# A nanobody interface with a small Rhodococcus protein

## The starting complex

The starting design was a nanobody that lay along a β-strand and against the neighbouring helices of its target, the uncharacterized 11.0 kDa protein of the thcB-thcC intergenic region of Rhodococcus erythropolis.

Starting design: DVQLVESGGGLVQPGGSLRLSCAASGFTISDYLVGWFRQAPGKEREFIGAINSKLNITFYAVSEWGRFTISRDNSKNTLYLQMNSLRPEDTAVYYCAAATLPISILAEDYDYWGQGTLVTVSS

Target: MYRVTIVYNHPADPAAFDEHYSSKHVPLVQQIPSVKRFAAGKCDSLDGNPPSAYALAQLYFESKAEAGQAFASPEGQNAAADVANFASGGVTMLFTDEETVLP

A model of the two together, with the target as the first chain:
């Protein structure tokens, strides 16, 4: 599977981030074509230190070509444009041809 | 009027570092999706990474993550690619590119291209 990881840095207003993400951003991401799995969550830490990132999201596609086409689509562009409305700390997107090692 | 000019390529030994520059004219890089691709002989152009400053989004191909860092200097209208721990497999022509789309990892979506700068990693 081809995985896109979205790493959200710590925002200036976490409560505003959470509200916009759940009520506005998630519905836009759900309209993106060819997404096989969409999952997200806030980061935690195992050692009690603040995590380096605020939240992660994962989008899965069957192929790199499908991911590229999905992000070029009007729906993908609309979701990307919305990031500026809530992700004040910035976003890093990572693209991985993911291999399943253990089911 | 739109130009992208790469510089900083050259010969480097394995394990070395290079910083590539892409000077833009005719447009403001902070208003566009701008990024780096490379093309090794006989291969297709490969996405390295890009920045959309308006959206505060940075993109990386994972195979280059940790070795390559994209940055920009808006006062100089210049995009940079810092390449560390270079390997012979990194030998390629490196291209700077810009697009009006908010995000893309596909070469065909980029509207403006530089002429490229050659990086050779060899003993």

Residues are numbered sequentially along each chain, not by an antibody scheme, and belong to the binder unless assigned to the target. All structures were predicted, and each effect was computed by comparing modelled interfaces rather than measured.

CDR2 and the adjoining framework, from N56 to V62, formed backbone hydrogen bonds with target strand residues V91, M93 and F95. CDR3 faced the helices, with I103 against target F71 and A80, I105 against target K64 and the strand's F95, and L106 over target G68. Each mutant was compared with the reference, the best design up to that point.

## CDR2 and CDR3 across strand and helices

N56H+P102V produced tighter predicted binding than the starting design. H56 kept the backbone bond to target V91 but left G90. Valine, unlike proline, has a backbone NH, and V102 hydrogen-bonded to target Q77 while touching A80. I103 also reached target M93. These additions plausibly explained the gain, and the mutant became the reference.

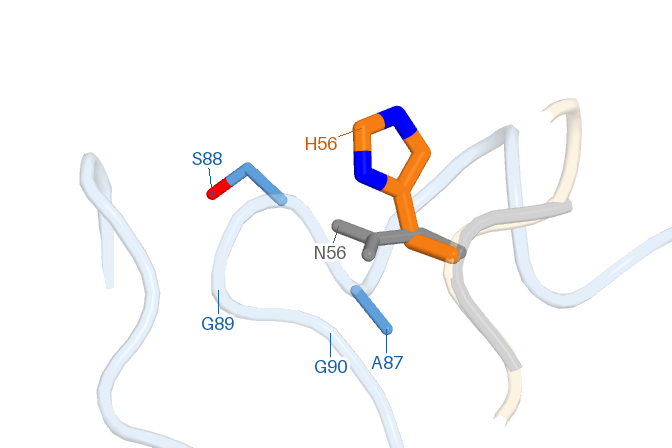
N56H near target S88 and G90, with the old side chain gray, the new one orange and target residues blue. Throughout, dashed lines are the polar contacts of just the one model drawn; the description keeps to bonds found in a majority of the models.

The V102P+L106T mutant was predicted to associate less readily than the reference. Proline gave up the bond to target Q77 and the contact with A80, while the shorter T106 only grazed target G68. Y60 and V62 also lost their backbone bonds to target F95.

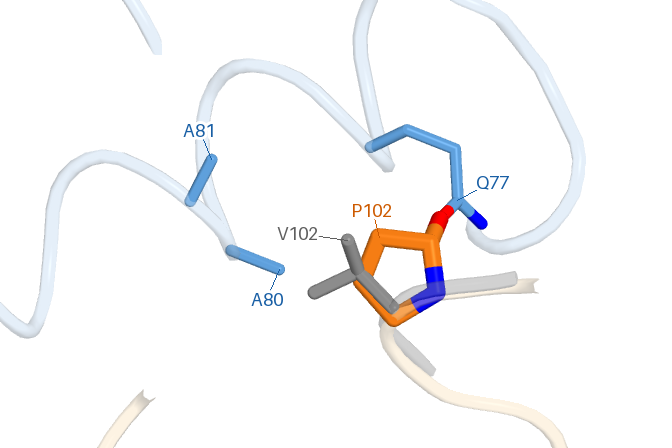
V102P beside target Q77, A80 and A81.

For K54A+I57F, computed binding decreased. A54 lost the lysine's marginal contact with target A84. F57 kept target V83 but exchanged M93 for A80 and V91, suggesting that a rigid ring fitted differently between helix and strand.

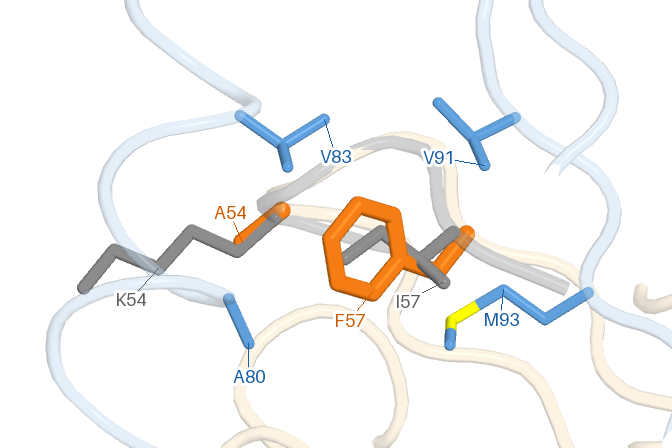
K54A+I57F with target A80, V83, V91 and M93.

With H56I+T58Q, the binder was expected to bind about equally well. I56 touched target G90, and Q58 added packing and a hydrogen bond with target T92. Both kept their backbone bonds, which may have mattered more than their side chains. The reference was retained.

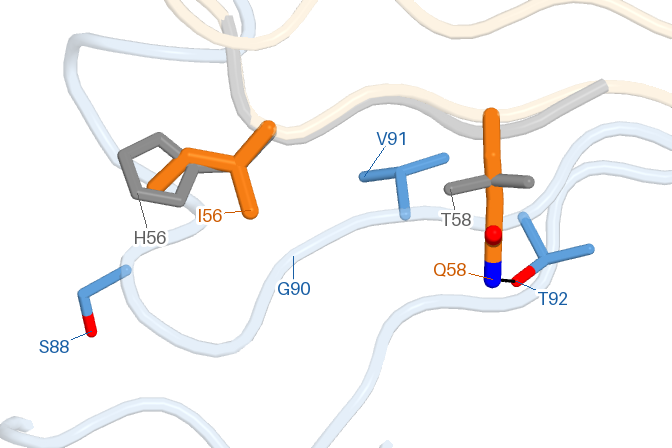
H56I+T58Q along target G90, V91 and T92.

The modelled consequence of I103L+I105E was a large loss in binding. L103 kept its hydrophobic partners but lost the backbone bond to target Q77. E105 hydrogen-bonded to target Y2, yet placed a charge against F95, probably at a cost in desolvation. Y60 also loosened from the strand.

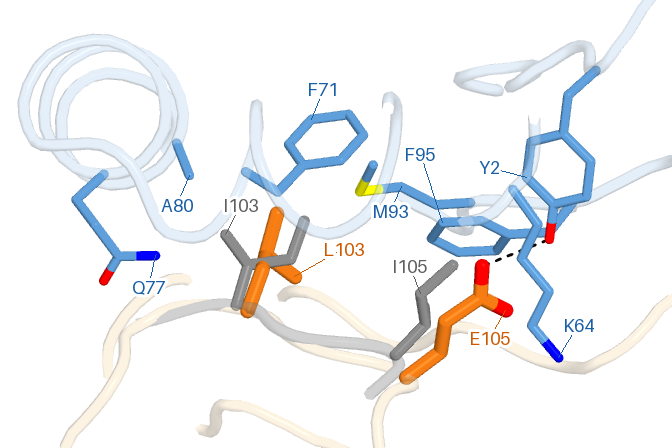
I103L+I105E among target Y2, F71, Q77 and F95.

When I57F+I103F was introduced, predicted binding declined sharply. F57 again left target M93, whereas F103 kept the isoleucine's partners. Y60 lost target L94 and its bond to F95, so the added bulk may have disturbed the strand pairing.

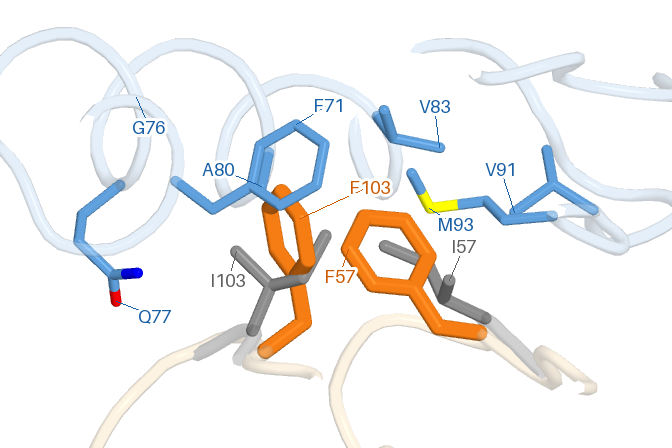
I57F+I103F with target F71, A80, V83 and M93.

H56N+I103F produced much looser predicted binding than the reference. N56 regained target G90, and F103 still met target F71, A80 and M93 and bonded to Q77. The contacts did not explain the decline.

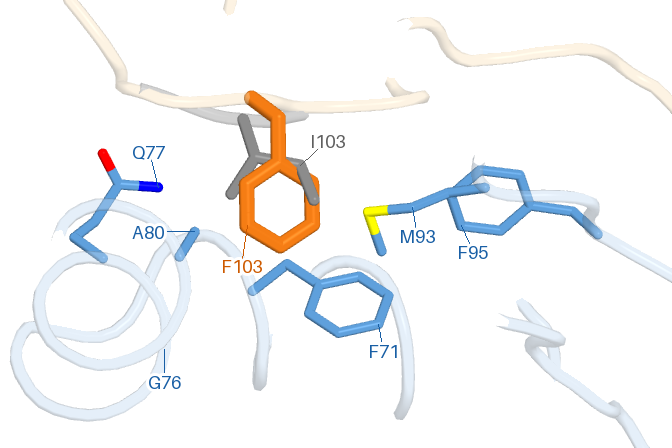
I103F beside target F71, Q77, A80 and M93.

The H56N+I105L mutant was predicted to associate about as readily as the reference, and was not adopted. L105 stayed against target K64 and F95, trading Y2 for G68, and N56 again touched target G90. Tolerance of H56N here implicated I103F in the preceding loss.

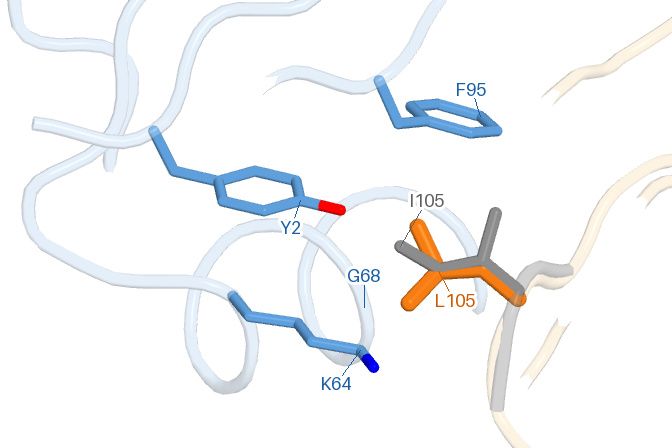
I105L among target Y2, K64, G68 and F95.

## CDR2 and the adjacent target loop

For H56R+I57F, the computed change in binding was a decrease. R56 added a hydrogen bond to the backbone of target S88, but F57 again gave up target M93. F59, Y60 and I103 also shed hydrophobic contacts, which perhaps outweighed the new bond.

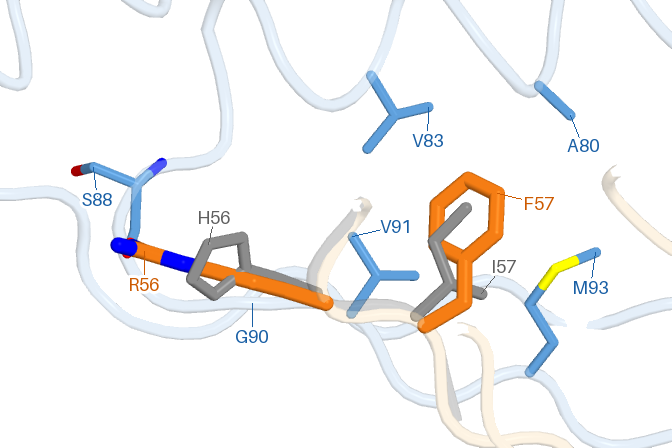
H56R+I57F near target V83, S88, V91 and M93.

With L55Y+F59R, the binder was expected to bind worse. Y55 still touched target A81, and R59 still lay on target M93 and F95, a nonpolar surface probably ill suited to its charge. I57 shifted off target V83, and Y60 lost its bond to target F95.

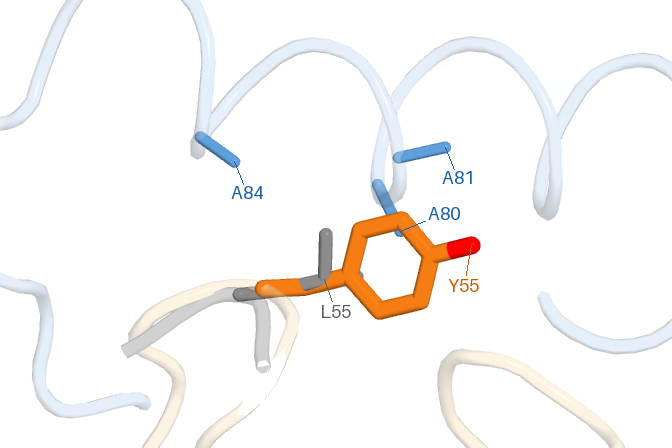
L55Y beside target A80, A81 and A84.

## The helix surfaces and the strand edge

I57F+L106Y brought a large loss in predicted complex formation. The binder could not be placed reliably, so no new contacts could be read. In the reference, I57 had met target V83 and M93, and L106 had covered target G68; aromatic rings may have crowded these sites.

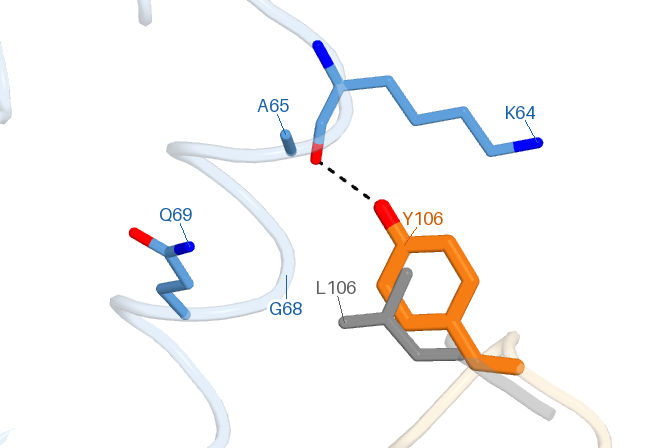
L106Y with target K64, A65, G68 and Q69.

When T58W+D109L was introduced, predicted binding improved. W58 preserved the backbone bonds to target V91 and M93 and laid its ring against T92. L109, like the aspartate, only brushed target A72. Either the added packing or the removed charge could have helped, and both mutations entered the reference.

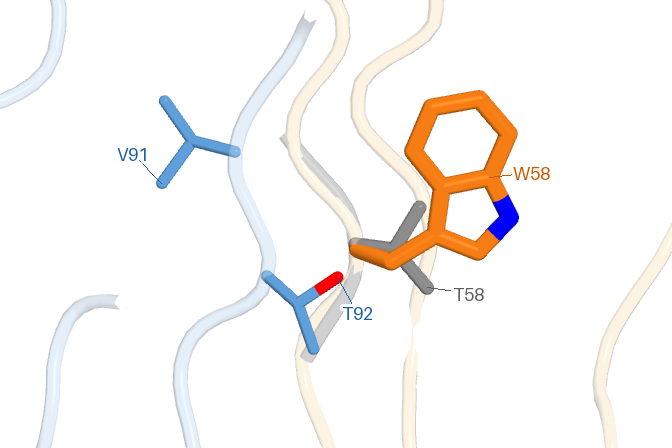
T58W beside target V91 and T92.

L101G+L106I produced much looser predicted binding than this new reference. Glycine removed most of the contact with target Q77 and may have made CDR3 more flexible. I106 remained on target G68, but neighbouring I105 lost target K64.

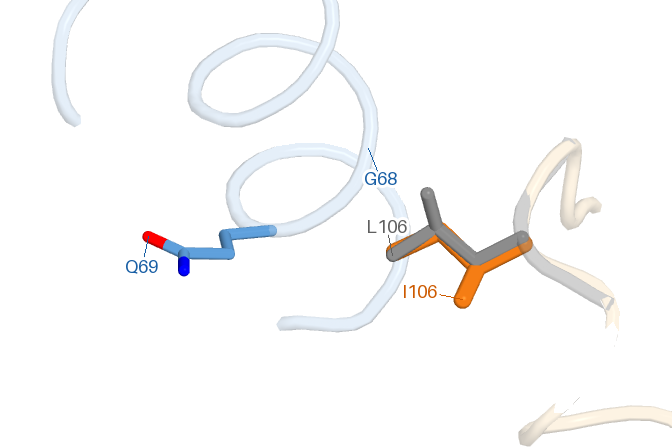
L106I beside target G68 and Q69.

The I57M+W58I mutant was predicted to associate about as readily as the reference, which was kept. M57 held target V83 and gained A80 while leaving V91 and M93. I58 lost target T92 but retained its backbone bonds, suggesting that the tryptophan ring was dispensable.

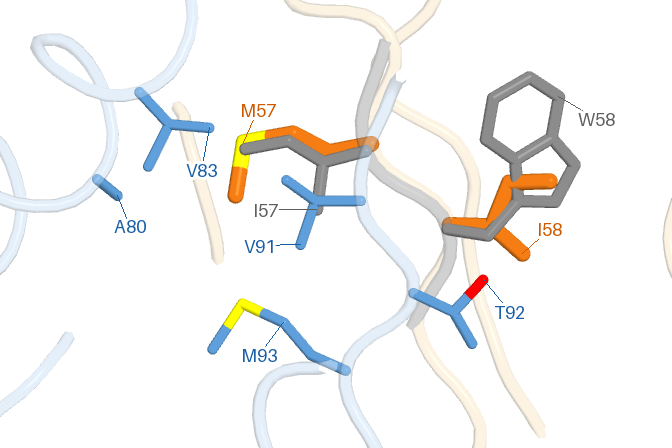
I57M+W58I with target A80, V83, T92 and M93.

For L55V+W58L, computed binding increased. The smaller V55 met target A84 instead of A81, and I57 gained target A80. L58 kept the strand bonds without touching target T92. CDR2 may have settled more closely against the helix, and this mutant became the reference.

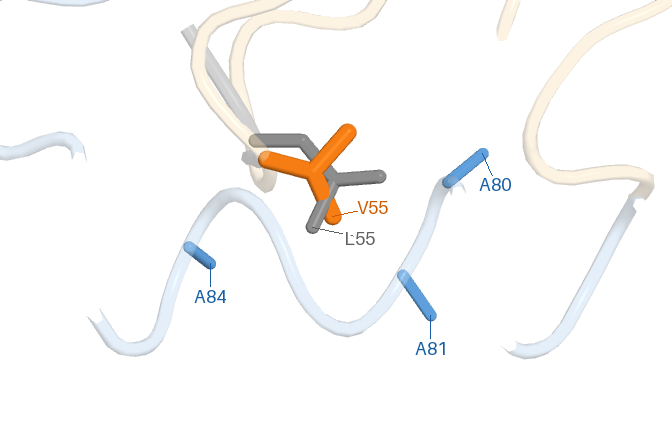
L55V beside target A80, A81 and A84.

## CDR3 against the helices

With I105M+L106D, the binder was expected to bind far worse. M105 kept target F95 but exchanged K64 and G68 for A67. D106 made no lasting contact, consistent with a short, charged side chain being a poor cover for target G68. Y60 also lost much of its hold on the strand.

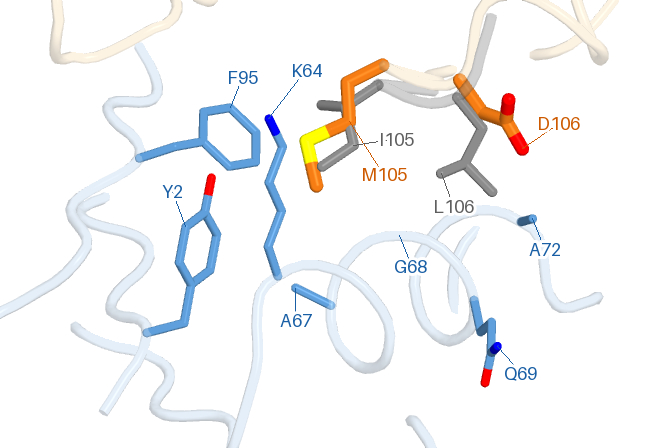
I105M+L106D near target K64, A67, G68 and F95.

H56N+I103F, repeated on the updated reference, again caused a large loss in modelled binding. N56 regained target G90, while F103 kept target F71 and M93 but swapped A80 for F95. The ring may have fitted poorly in the space that isoleucine had occupied.

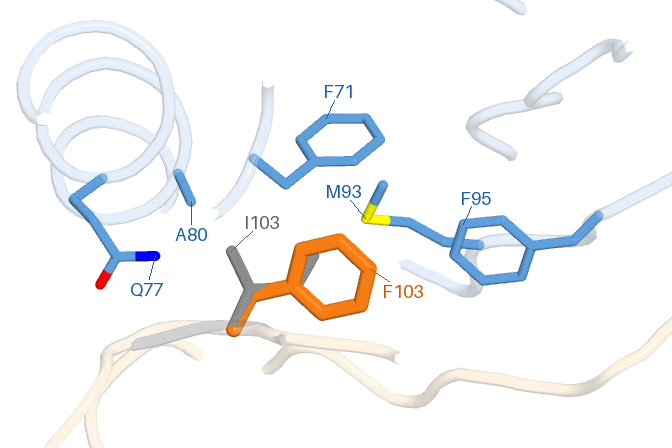
I103F among target F71, A80, M93 and F95.

When V102N+L106H was introduced, predicted binding declined steeply. N102 added a hydrogen bond to the backbone of target Q77 but lost A80. H106 stayed on target G68, while Y60 lost its bond to target F95. Polar side chains probably gained too little on these surfaces to repay their desolvation.

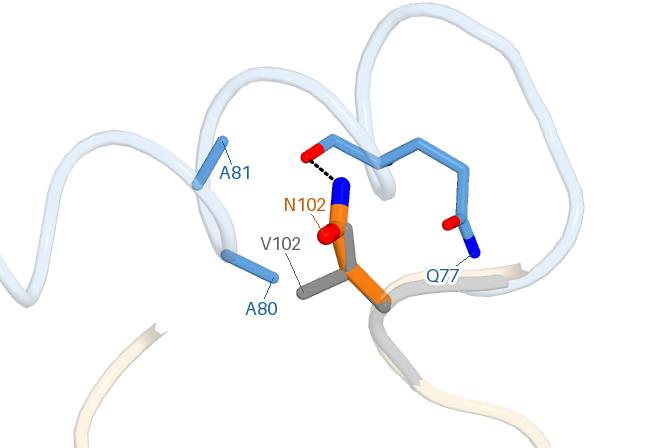
V102N beside target Q77, A80 and A81.

## The interface as a whole

The best design carried L55V+N56H+T58L+P102V+D109L. Its interface was modelled with confidence, and it was predicted to bind far better than the starting design.

Final design: DVQLVESGGGLVQPGGSLRLSCAASGFTISDYLVGWFRQAPGKEREFIGAINSKVHILFYAVSEWGRFTISRDNSKNTLYLQMNSLRPEDTAVYYCAAATLVISILAELYDYWGQGTLVTVSS

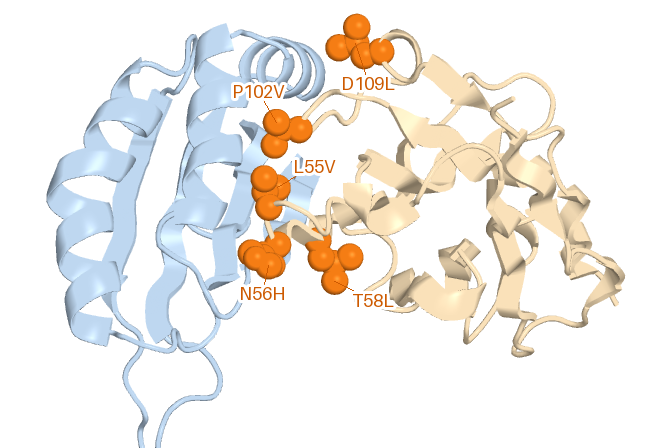
The final complex, with the target pale blue, the binder pale orange and side chains that differ from the start as orange spheres.

The predictions favoured a binder that paired its backbone, at positions 56, 58, 60 and 62, with target V91, M93 and F95. Positions 56 and 58 accepted varied side chains, whereas loss of the Y60 contacts with target L94 and F95 accompanied many declines. Around this strand, they favoured F59 over target M93 and F95, isoleucine or possibly methionine at 57, and a small V55 together with L58.

Against the helices, the predictions favoured an aliphatic CDR3: L101 beside target Q77, V102 and I103 bonding to it through their backbones, isoleucine or leucine at 105, and L106 over target G68. They argued against phenylalanine at 57 or 103, charge at 59 or 105, glycine at 101, proline or asparagine at 102, and every tested replacement of L106. Because the mutations came in pairs, these preferences remained inferences, but together they pointed to intact backbone pairing flanked by hydrophobic side chains of moderate size.